A lysine in a loop, with a histidine next to it, marks the site that a nanobody (VHH) is designed against here. The target is a bacterial protein annotated as containing a type II secretion system GspG C-terminal domain. All structures and effects on binding are computed, not measured, and may be mistaken.

Target sequence: MKKFIIIFLIVLSFVSCSRKTKETYTKTVPNLPKKAKVLSDLVKLRTSLNSYKIQHNDSLPSSLSDFKLELYYKTDEYFVENGTVKSKHFPSL

Starting nanobody: QVQLVESGGGLVQAGGSLRLSCAASGFTGILDWMRWYRQAPGKEREWVAAIRVRDGEAYYADSVKGRFTISRDNAKNTVYLQMNSLKPEDTAVYYCNVIIRHPGRLDEVYWGQGTQVTVSA

Folding the sequences together gives this model.
Amino acid sequence: MKKFIIIFLIVLSFVSCSRKTKETYTKTVPNLPKKAKVLSDLVKLRTSLNSYKIQHNDSLPSSLSDFKLELYYKTDEYFVENGTVKSKHFPSL
Amino acid sequence: QVQLVESGGGLVQAGGSLRLSCAASGFTGILDWMRWYRQAPGKEREWVAAIRVRDGEAYYADSVKGRFTISRDNAKNTVYLQMNSLKPEDTAVYYCNVIIRHPGRLDEVYWGQGTQVTVSA
Repeated sequence: MKKFIIIFLIVLSFVSCSRKTKETYTKTVPNLPKKAKVLSDLVKLRTSLNSYKIQHNDSLPSSLSDFKLELYYKTDEYFVENGTVKSKHFPSL
Repeated sequence: QVQLVESGGGLVQAGGSLRLSCAASGFTGILDWMRWYRQAPGKEREWVAAIRVRDGEAYYADSVKGRFTISRDNAKNTVYLQMNSLKPEDTAVYYCNVIIRHPGRLDEVYWGQGTQVTVSA
């Protein structure tokens, strides 16, 4: 955001706009936090797993990669426990 | 048959330390992750710490970060939890847990029987 100049303005920085813009740009443009990416993947995986279970008498698929979903992380980040999908890195989600 | 044997629990005063151990045996496939969970009376089981076997990377719940250290003996399929600066709120049954990968099928998850940790005021 170039202009921000202005915005910046208030943005509070008493600095020249270009550096401020750079810092703001980094915070607003960089990839989602890892946890948010994992939550996005879990929603897709849980939805697909639930659908599969309904269609297959509560049985589980042979692997999560069978769903062929567009995920931020590979399916080896995830596992099935108690009929739902969980993340290995963020098991509380 | 896969077996997980936890040990090292006990009674300790607040501010003290304990070291838990969990040895995994009898599995086929690839030991992928070793983890610690805990369950306090009347509460749901919660994750505490995990270590990825492949590279030894360790991960912690916010409530224990800086006080607990998870580590692994590379040769023995054994995970440890060093618990320092213990608080009464750490009182729980501590469970070991492993994730085992198998080519071409879903991962398997196994749980230990648990070891009691009691921290007195």

Numbering runs sequentially along each chain, without an antibody scheme. Besides K88 and H89, the target offers nearby P91, a strand from Y78 to E81, and a loop from L60 to S63. Every change is in the nanobody, and each variant is compared with the parent, the best design so far.

Problem. What does R35->S/R52->N, in CDR1 and CDR2, do to the starting design?

Solution. It is predicted to weaken binding greatly, and the variant cannot be placed reliably. R35 only grazes target F79 and P91, while R52 hydrogen-bonds to target H89. Shortening both arginines probably costs reach as well as positive charge.

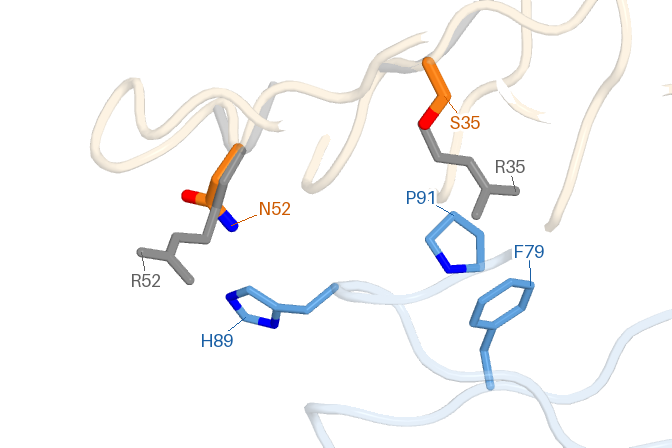
R35->S/R52->N overlaid on the parent's pose near target F79, H89 and P91, with old side chains gray, new ones orange and target residues blue. The close-ups each come from a single predicted structure, whose polar contacts are dashed; the text follows the consensus of the predictions, so the two can differ.

Problem. How does W33->L/R105->S, in CDR1 and CDR3, fare?

Solution. Predicted binding falls sharply, leaving no dependable pose. W33 lies against target K88 and H89, whereas R105 just brushes target S62. Losing the broad indole face is the likelier cause, though the changes are not tested separately.

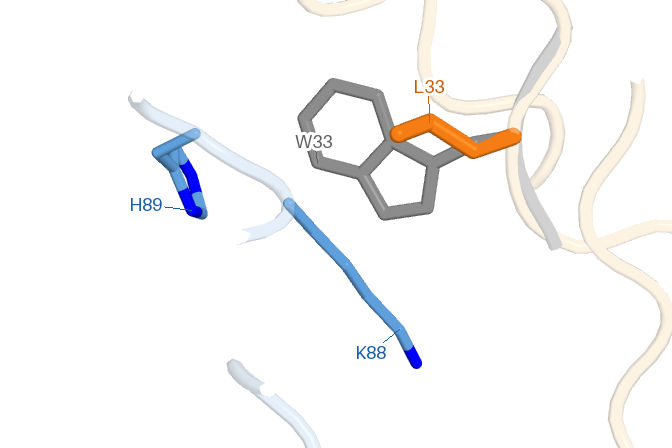
W33->L overlaid on the parent's pose beside target K88 and H89.

Problem. What follows from D32->Q/L106->F, in CDR1 and CDR3?

Solution. The pair is predicted to weaken binding severely, and the binding geometry becomes uncertain. Glutamine cannot replace the salt bridge from D32 to target K88. L106 nestles against target L60, S62, S63 and V80, with a backbone-to-backbone hydrogen bond to S62, and a rigid ring may fit there poorly.

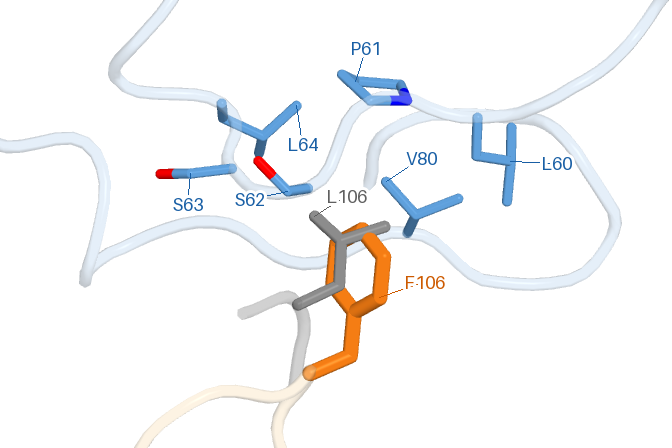
L106->F among target L60, S62, S63, L64 and V80.

Problem. What is the effect of Y59->H/I99->F, in CDR2 and CDR3?

Solution. Much weaker binding is predicted, with no trustworthy placement. Y59 rests on target H89 and hydrogen-bonds to it, and I99 sits against target F79 and K88. Histidine has a shorter reach than tyrosine, and phenylalanine may crowd the space that isoleucine fills.

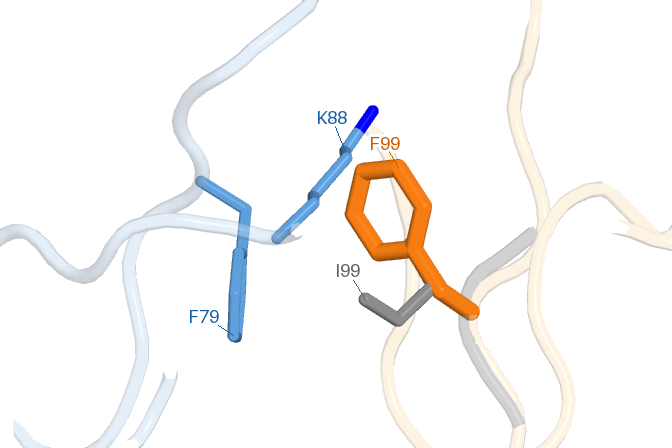
I99->F overlaid on the parent's pose next to target F79 and K88.

Problem. How does E57->D/R101->S, in CDR2 and CDR3, compare with the parent?

Solution. It is predicted to strengthen binding and becomes the parent. R101 puts a positive charge close to target K88, while S101 makes no lasting contact. Neither acid at 57 engages the target steadily. Easing repulsion from that arginine may help, although the credit cannot be divided. The gain comes even as Y59 loses its hydrogen bond to target H89 and L106 stops pressing on target S62.

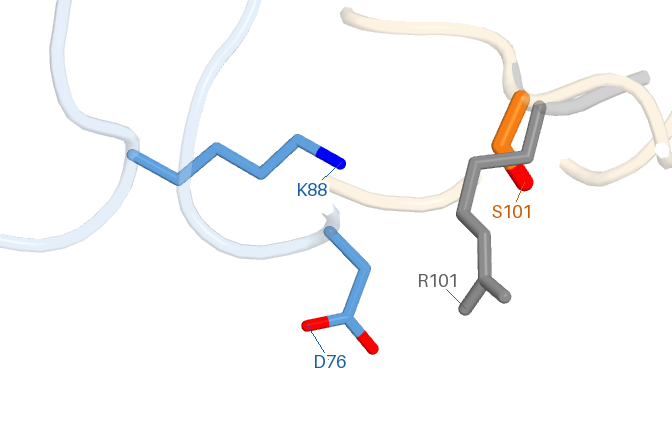
R101->S near target D76 and K88.

Problem. What happens with W33->F/G104->A, in CDR1 and CDR3?

Solution. Modelled binding drops steeply, and no pose is convincing. Phenylalanine stays aromatic but offers target K88 and H89 less surface than W33 does. G104 merely skims target S62 and S63, yet adding a methyl group could restrict the loop's shape.

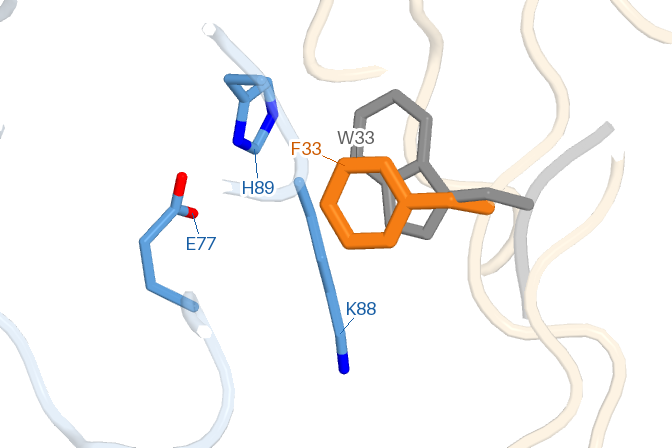
W33->F with target E77, K88 and H89.

Problem. What does V53->R/R105->K, in CDR2 and CDR3, do?

Solution. This variant is predicted to weaken binding. Position 53 has no persistent target contact either way, and K105 brushes target S62 and S63 where R105 brushes only S62. These contacts do not explain the decline.

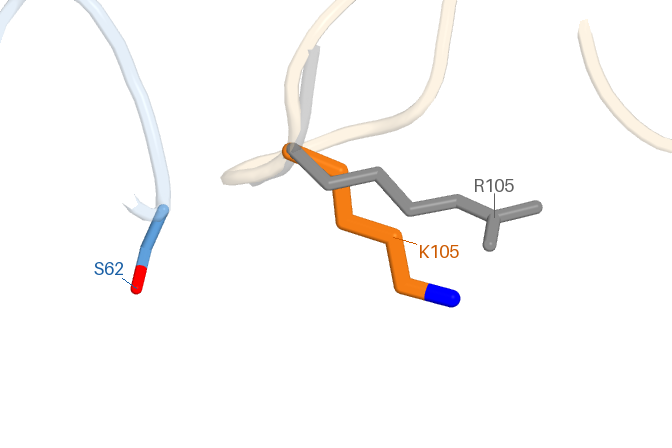
R105->K beside target S62.

Problem. How does Y59->L/N97->D, in CDR2 and CDR3, fare?

Solution. Predicted binding strengthens, so both changes are carried forward. L59 keeps the packing against target H89, whose hydrogen-bond partner switches from nanobody R52 to D57. N97 only grazes target E81, and D97 places a like charge near it, which would normally be a cost. However, nanobody R35 now forms a salt bridge with E81. The benefit may lie in these rearrangements, and neither change can claim it alone.

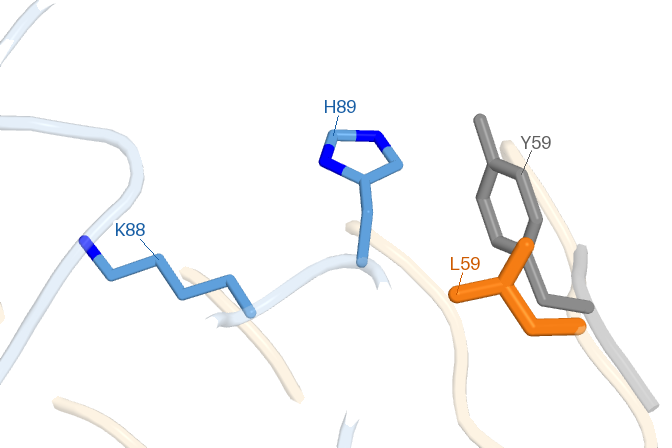
Y59->L next to target K88 and H89.

Problem. What is the effect of R35->V/L59->Y, in CDR1 and CDR2?

Solution. It is predicted to weaken binding markedly, with the pose left unresolved. Valine cannot make the salt bridge from R35 to target E81, and it fills much less space. Tyrosine also restores a bulkier group where L59 meets target H89.

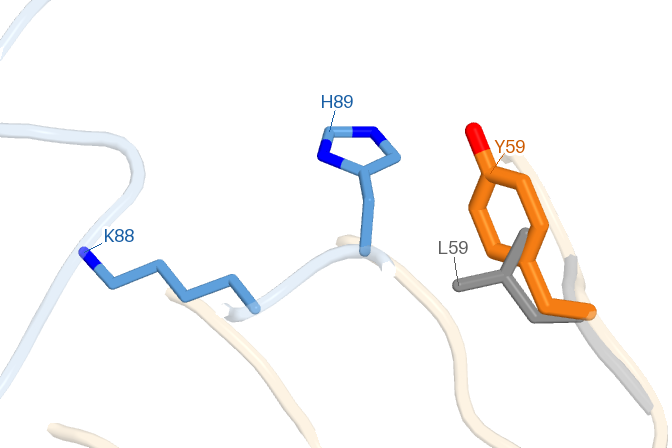
L59->Y overlaid on the parent's pose near target K88 and H89.

Problem. What follows from R35->Y/S101->K, in CDR1 and CDR3?

Solution. The variant is predicted to strengthen binding and takes over as parent. Position 35 gives up its salt bridge with target E81, but Y35 lies against target K88 and P91 and hydrogen-bonds to the K88 backbone. A ring with a hydroxyl suits this mix of nonpolar surface and exposed backbone. K101 lightly touches target D76 and K88, so a positive charge is tolerable there. Nanobody W111 gains packing on target E81, while D107 loses it on target F79. Y35 is the more plausible source of the gain, but it is not isolated.

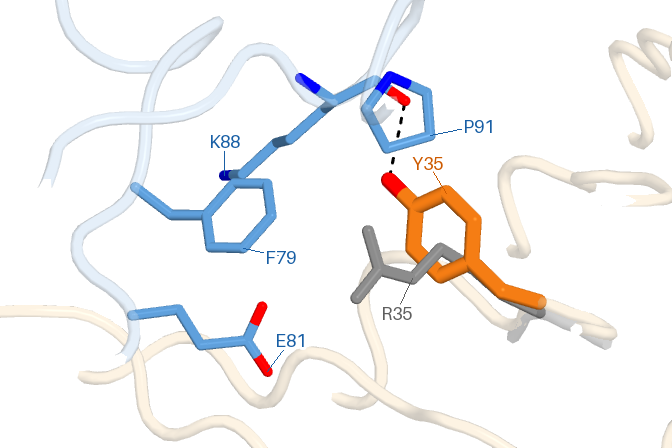
R35->Y among target F79, E81, K88 and P91.

Problem. What happens with L106->F/D107->Y, both in CDR3?

Solution. A large loss of binding is predicted, and the nanobody finds no reliable position. In this parent, L106 fits against target L60, S63, L64 and V80, and D107 forms a salt bridge with target K88. The rings remove that charge pair and may crowd the leucine's niche.

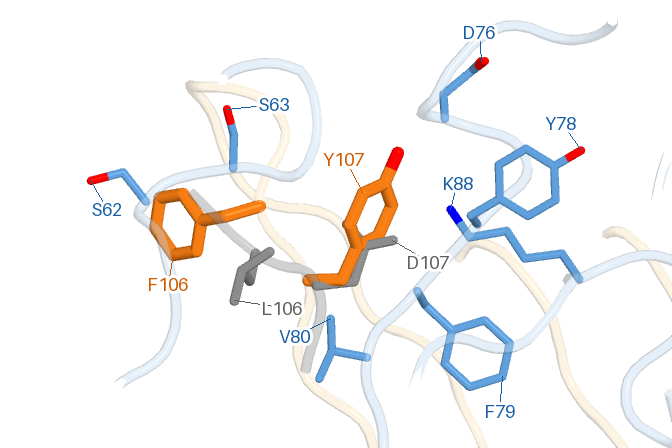
L106->F/D107->Y overlaid on the parent's pose near target S62, S63, F79, V80 and K88.

Problem. How does Y35->D/D107->E, in CDR1 and CDR3, compare?

Solution. Computed binding is far weaker, with no settled pose. Aspartate lacks the ring that Y35 lays against target K88 and P91. E107 keeps its charge, but the extra methylene could misalign the salt bridge to target K88.

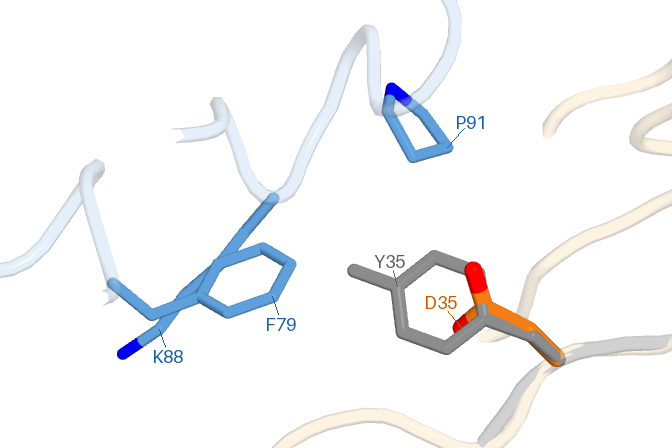
Y35->D overlaid on the parent's pose by target F79, K88 and P91.

Problem. What does D32->Y/R105->Q, in CDR1 and CDR3, do?

Solution. These changes are predicted to weaken binding heavily, leaving the complex ill-defined. As with glutamine earlier, tyrosine at 32 removes a negative partner for target K88. R105 hardly meets the target, though a role in shaping CDR3 remains possible.

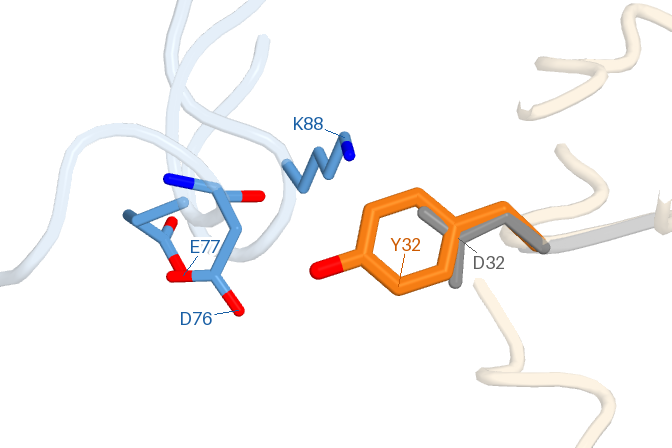
D32->Y overlaid on the parent's pose near target D76, E77 and K88.

Problem. What is the effect of Y35->R/L59->Y, in CDR1 and CDR2?

Solution. It is predicted to weaken binding greatly. R35 only skims target F79, E81 and P91, losing the tyrosine's hold on target K88, and W111 no longer packs against target E81. Y59 hydrogen-bonds to target K34 and H89, R52 gains a salt bridge to target E77 and a hydrogen bond to H89, and D107 returns to target F79. These additions apparently fail to compensate, which suggests that fit around K88 matters more than extra polar links.

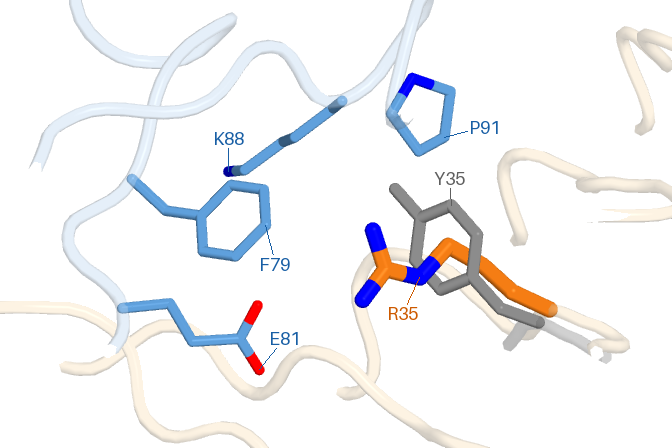
Y35->R among target F79, E81, K88 and P91.

Problem. How does Y35->E/L106->Q, in CDR1 and CDR3, fare?

Solution. Predicted binding suffers badly, and the placement is unreliable. Glutamate replaces the ring on target K88 and P91 with a charge not far from target E81. Glutamine brings a polar amide to target L60, L64 and V80, which probably prefer a hydrocarbon neighbor.

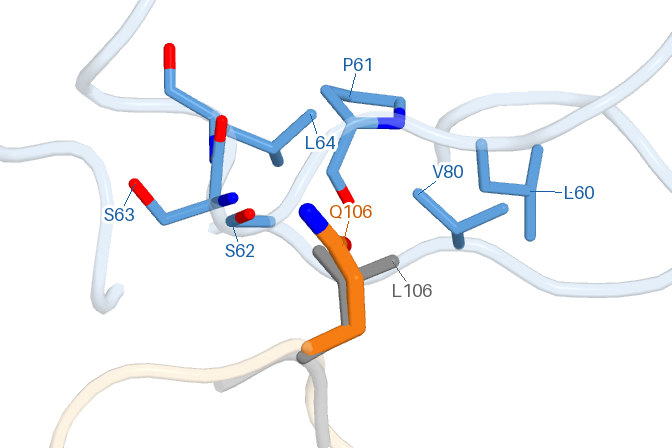
L106->Q overlaid on the parent's pose among target L60, S62, S63, L64 and V80.

Problem. What follows from D97->N/R105->S, both in CDR3?

Solution. The pair is predicted to weaken binding substantially, and no credible pose emerges. Asparagine removes a like charge near target E81, and R105 only grazes target S62, so the contacts do not account for this. Either residue may help hold the loop in shape.

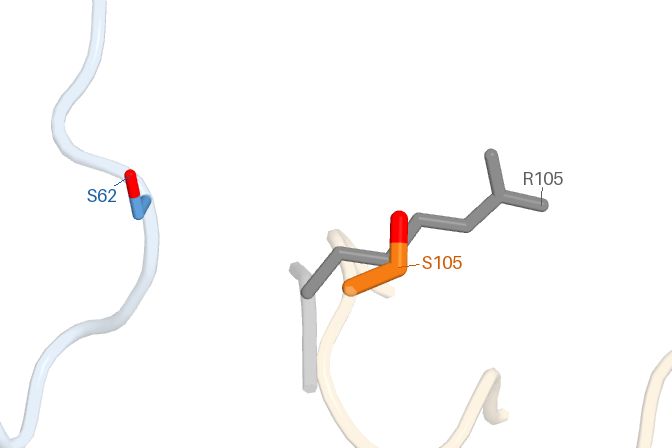
R105->S overlaid on the parent's pose beside target S62.

Problem. What happens with I99->K/D107->F, both in CDR3?

Solution. Far weaker binding is expected, with the orientation uncertain. Lysine puts a positive charge where I99 lies against target F79 and K88, while phenylalanine removes the D107 salt bridge to that same K88. Both plausibly make the target's lysine harder to accommodate.

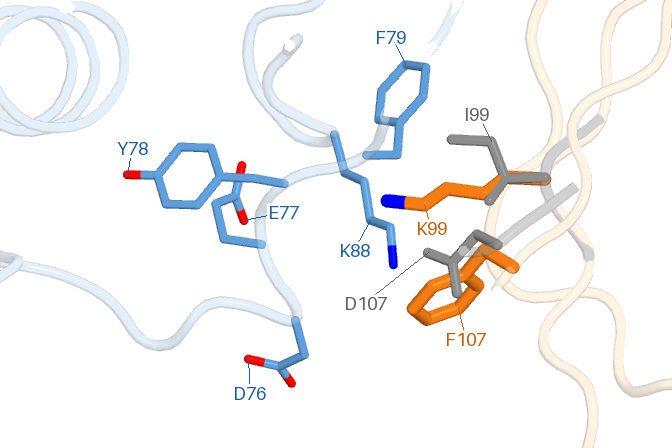
I99->K/D107->F overlaid on the parent's pose near target D76, Y78, F79 and K88.

Problem. What does D57->T/K101->D, in CDR2 and CDR3, do?

Solution. It is predicted to weaken binding sharply, and the pose becomes doubtful. Threonine may not reproduce the hydrogen bond from D57 to target H89. Aspartate at 101 could attract target K88, but it could also be repelled by target D76.

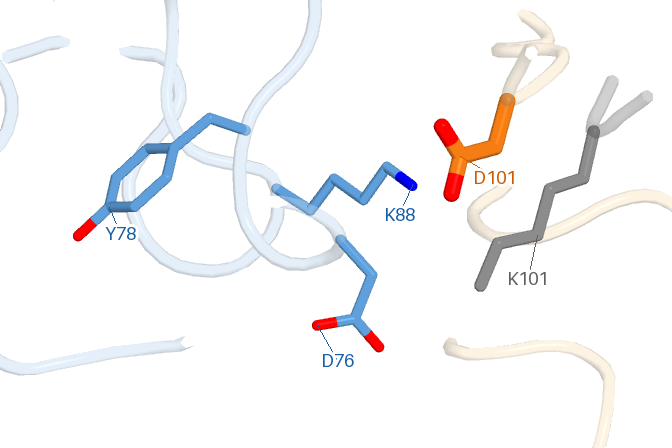
K101->D overlaid on the parent's pose near target D76, Y78 and K88.

The best design carries R35->Y/E57->D/Y59->L/N97->D/R101->K relative to the start. It is predicted to bind far more strongly, and its interface is modelled with confidence.

Final nanobody: QVQLVESGGGLVQAGGSLRLSCAASGFTGILDWMYWYRQAPGKEREWVAAIRVRDGDALYADSVKGRFTISRDNAKNTVYLQMNSLKPEDTAVYYCDVIIKHPGRLDEVYWGQGTQVTVSA

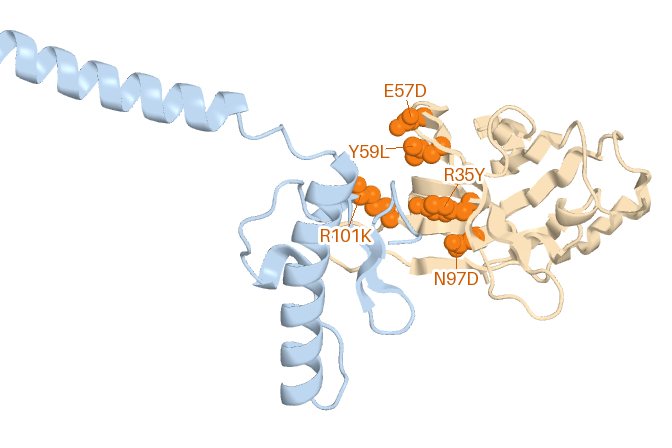
The final complex, with the target pale blue, the nanobody pale orange and side chains that differ from the start as orange spheres.

The predictions favor a binder that surrounds target K88, with aspartates at 32 and 107 for its charge and W33, Y35 and I99 against it. Y35 also bonds to the K88 backbone and, with framework W47, covers target P91. At target H89, they favor packing from W33 and L59 and a hydrogen bond from D57. Along the target strand, I99 and V109 provide aliphatic cover for F79, while V109 and framework W111 meet E81. Leucine at 106 suits target L60, L64 and V80, with its backbone bonded to target S62.

The predictions disfavor variants that shrink W33, neutralize D32 or D107, put small or acidic residues at 35, restore tyrosine at 59, or bring rings or polar groups to 99 and 106. They also favor keeping D97 and R105, for reasons the contacts do not reveal. Because all changes come in pairs, each single-position preference remains an inference.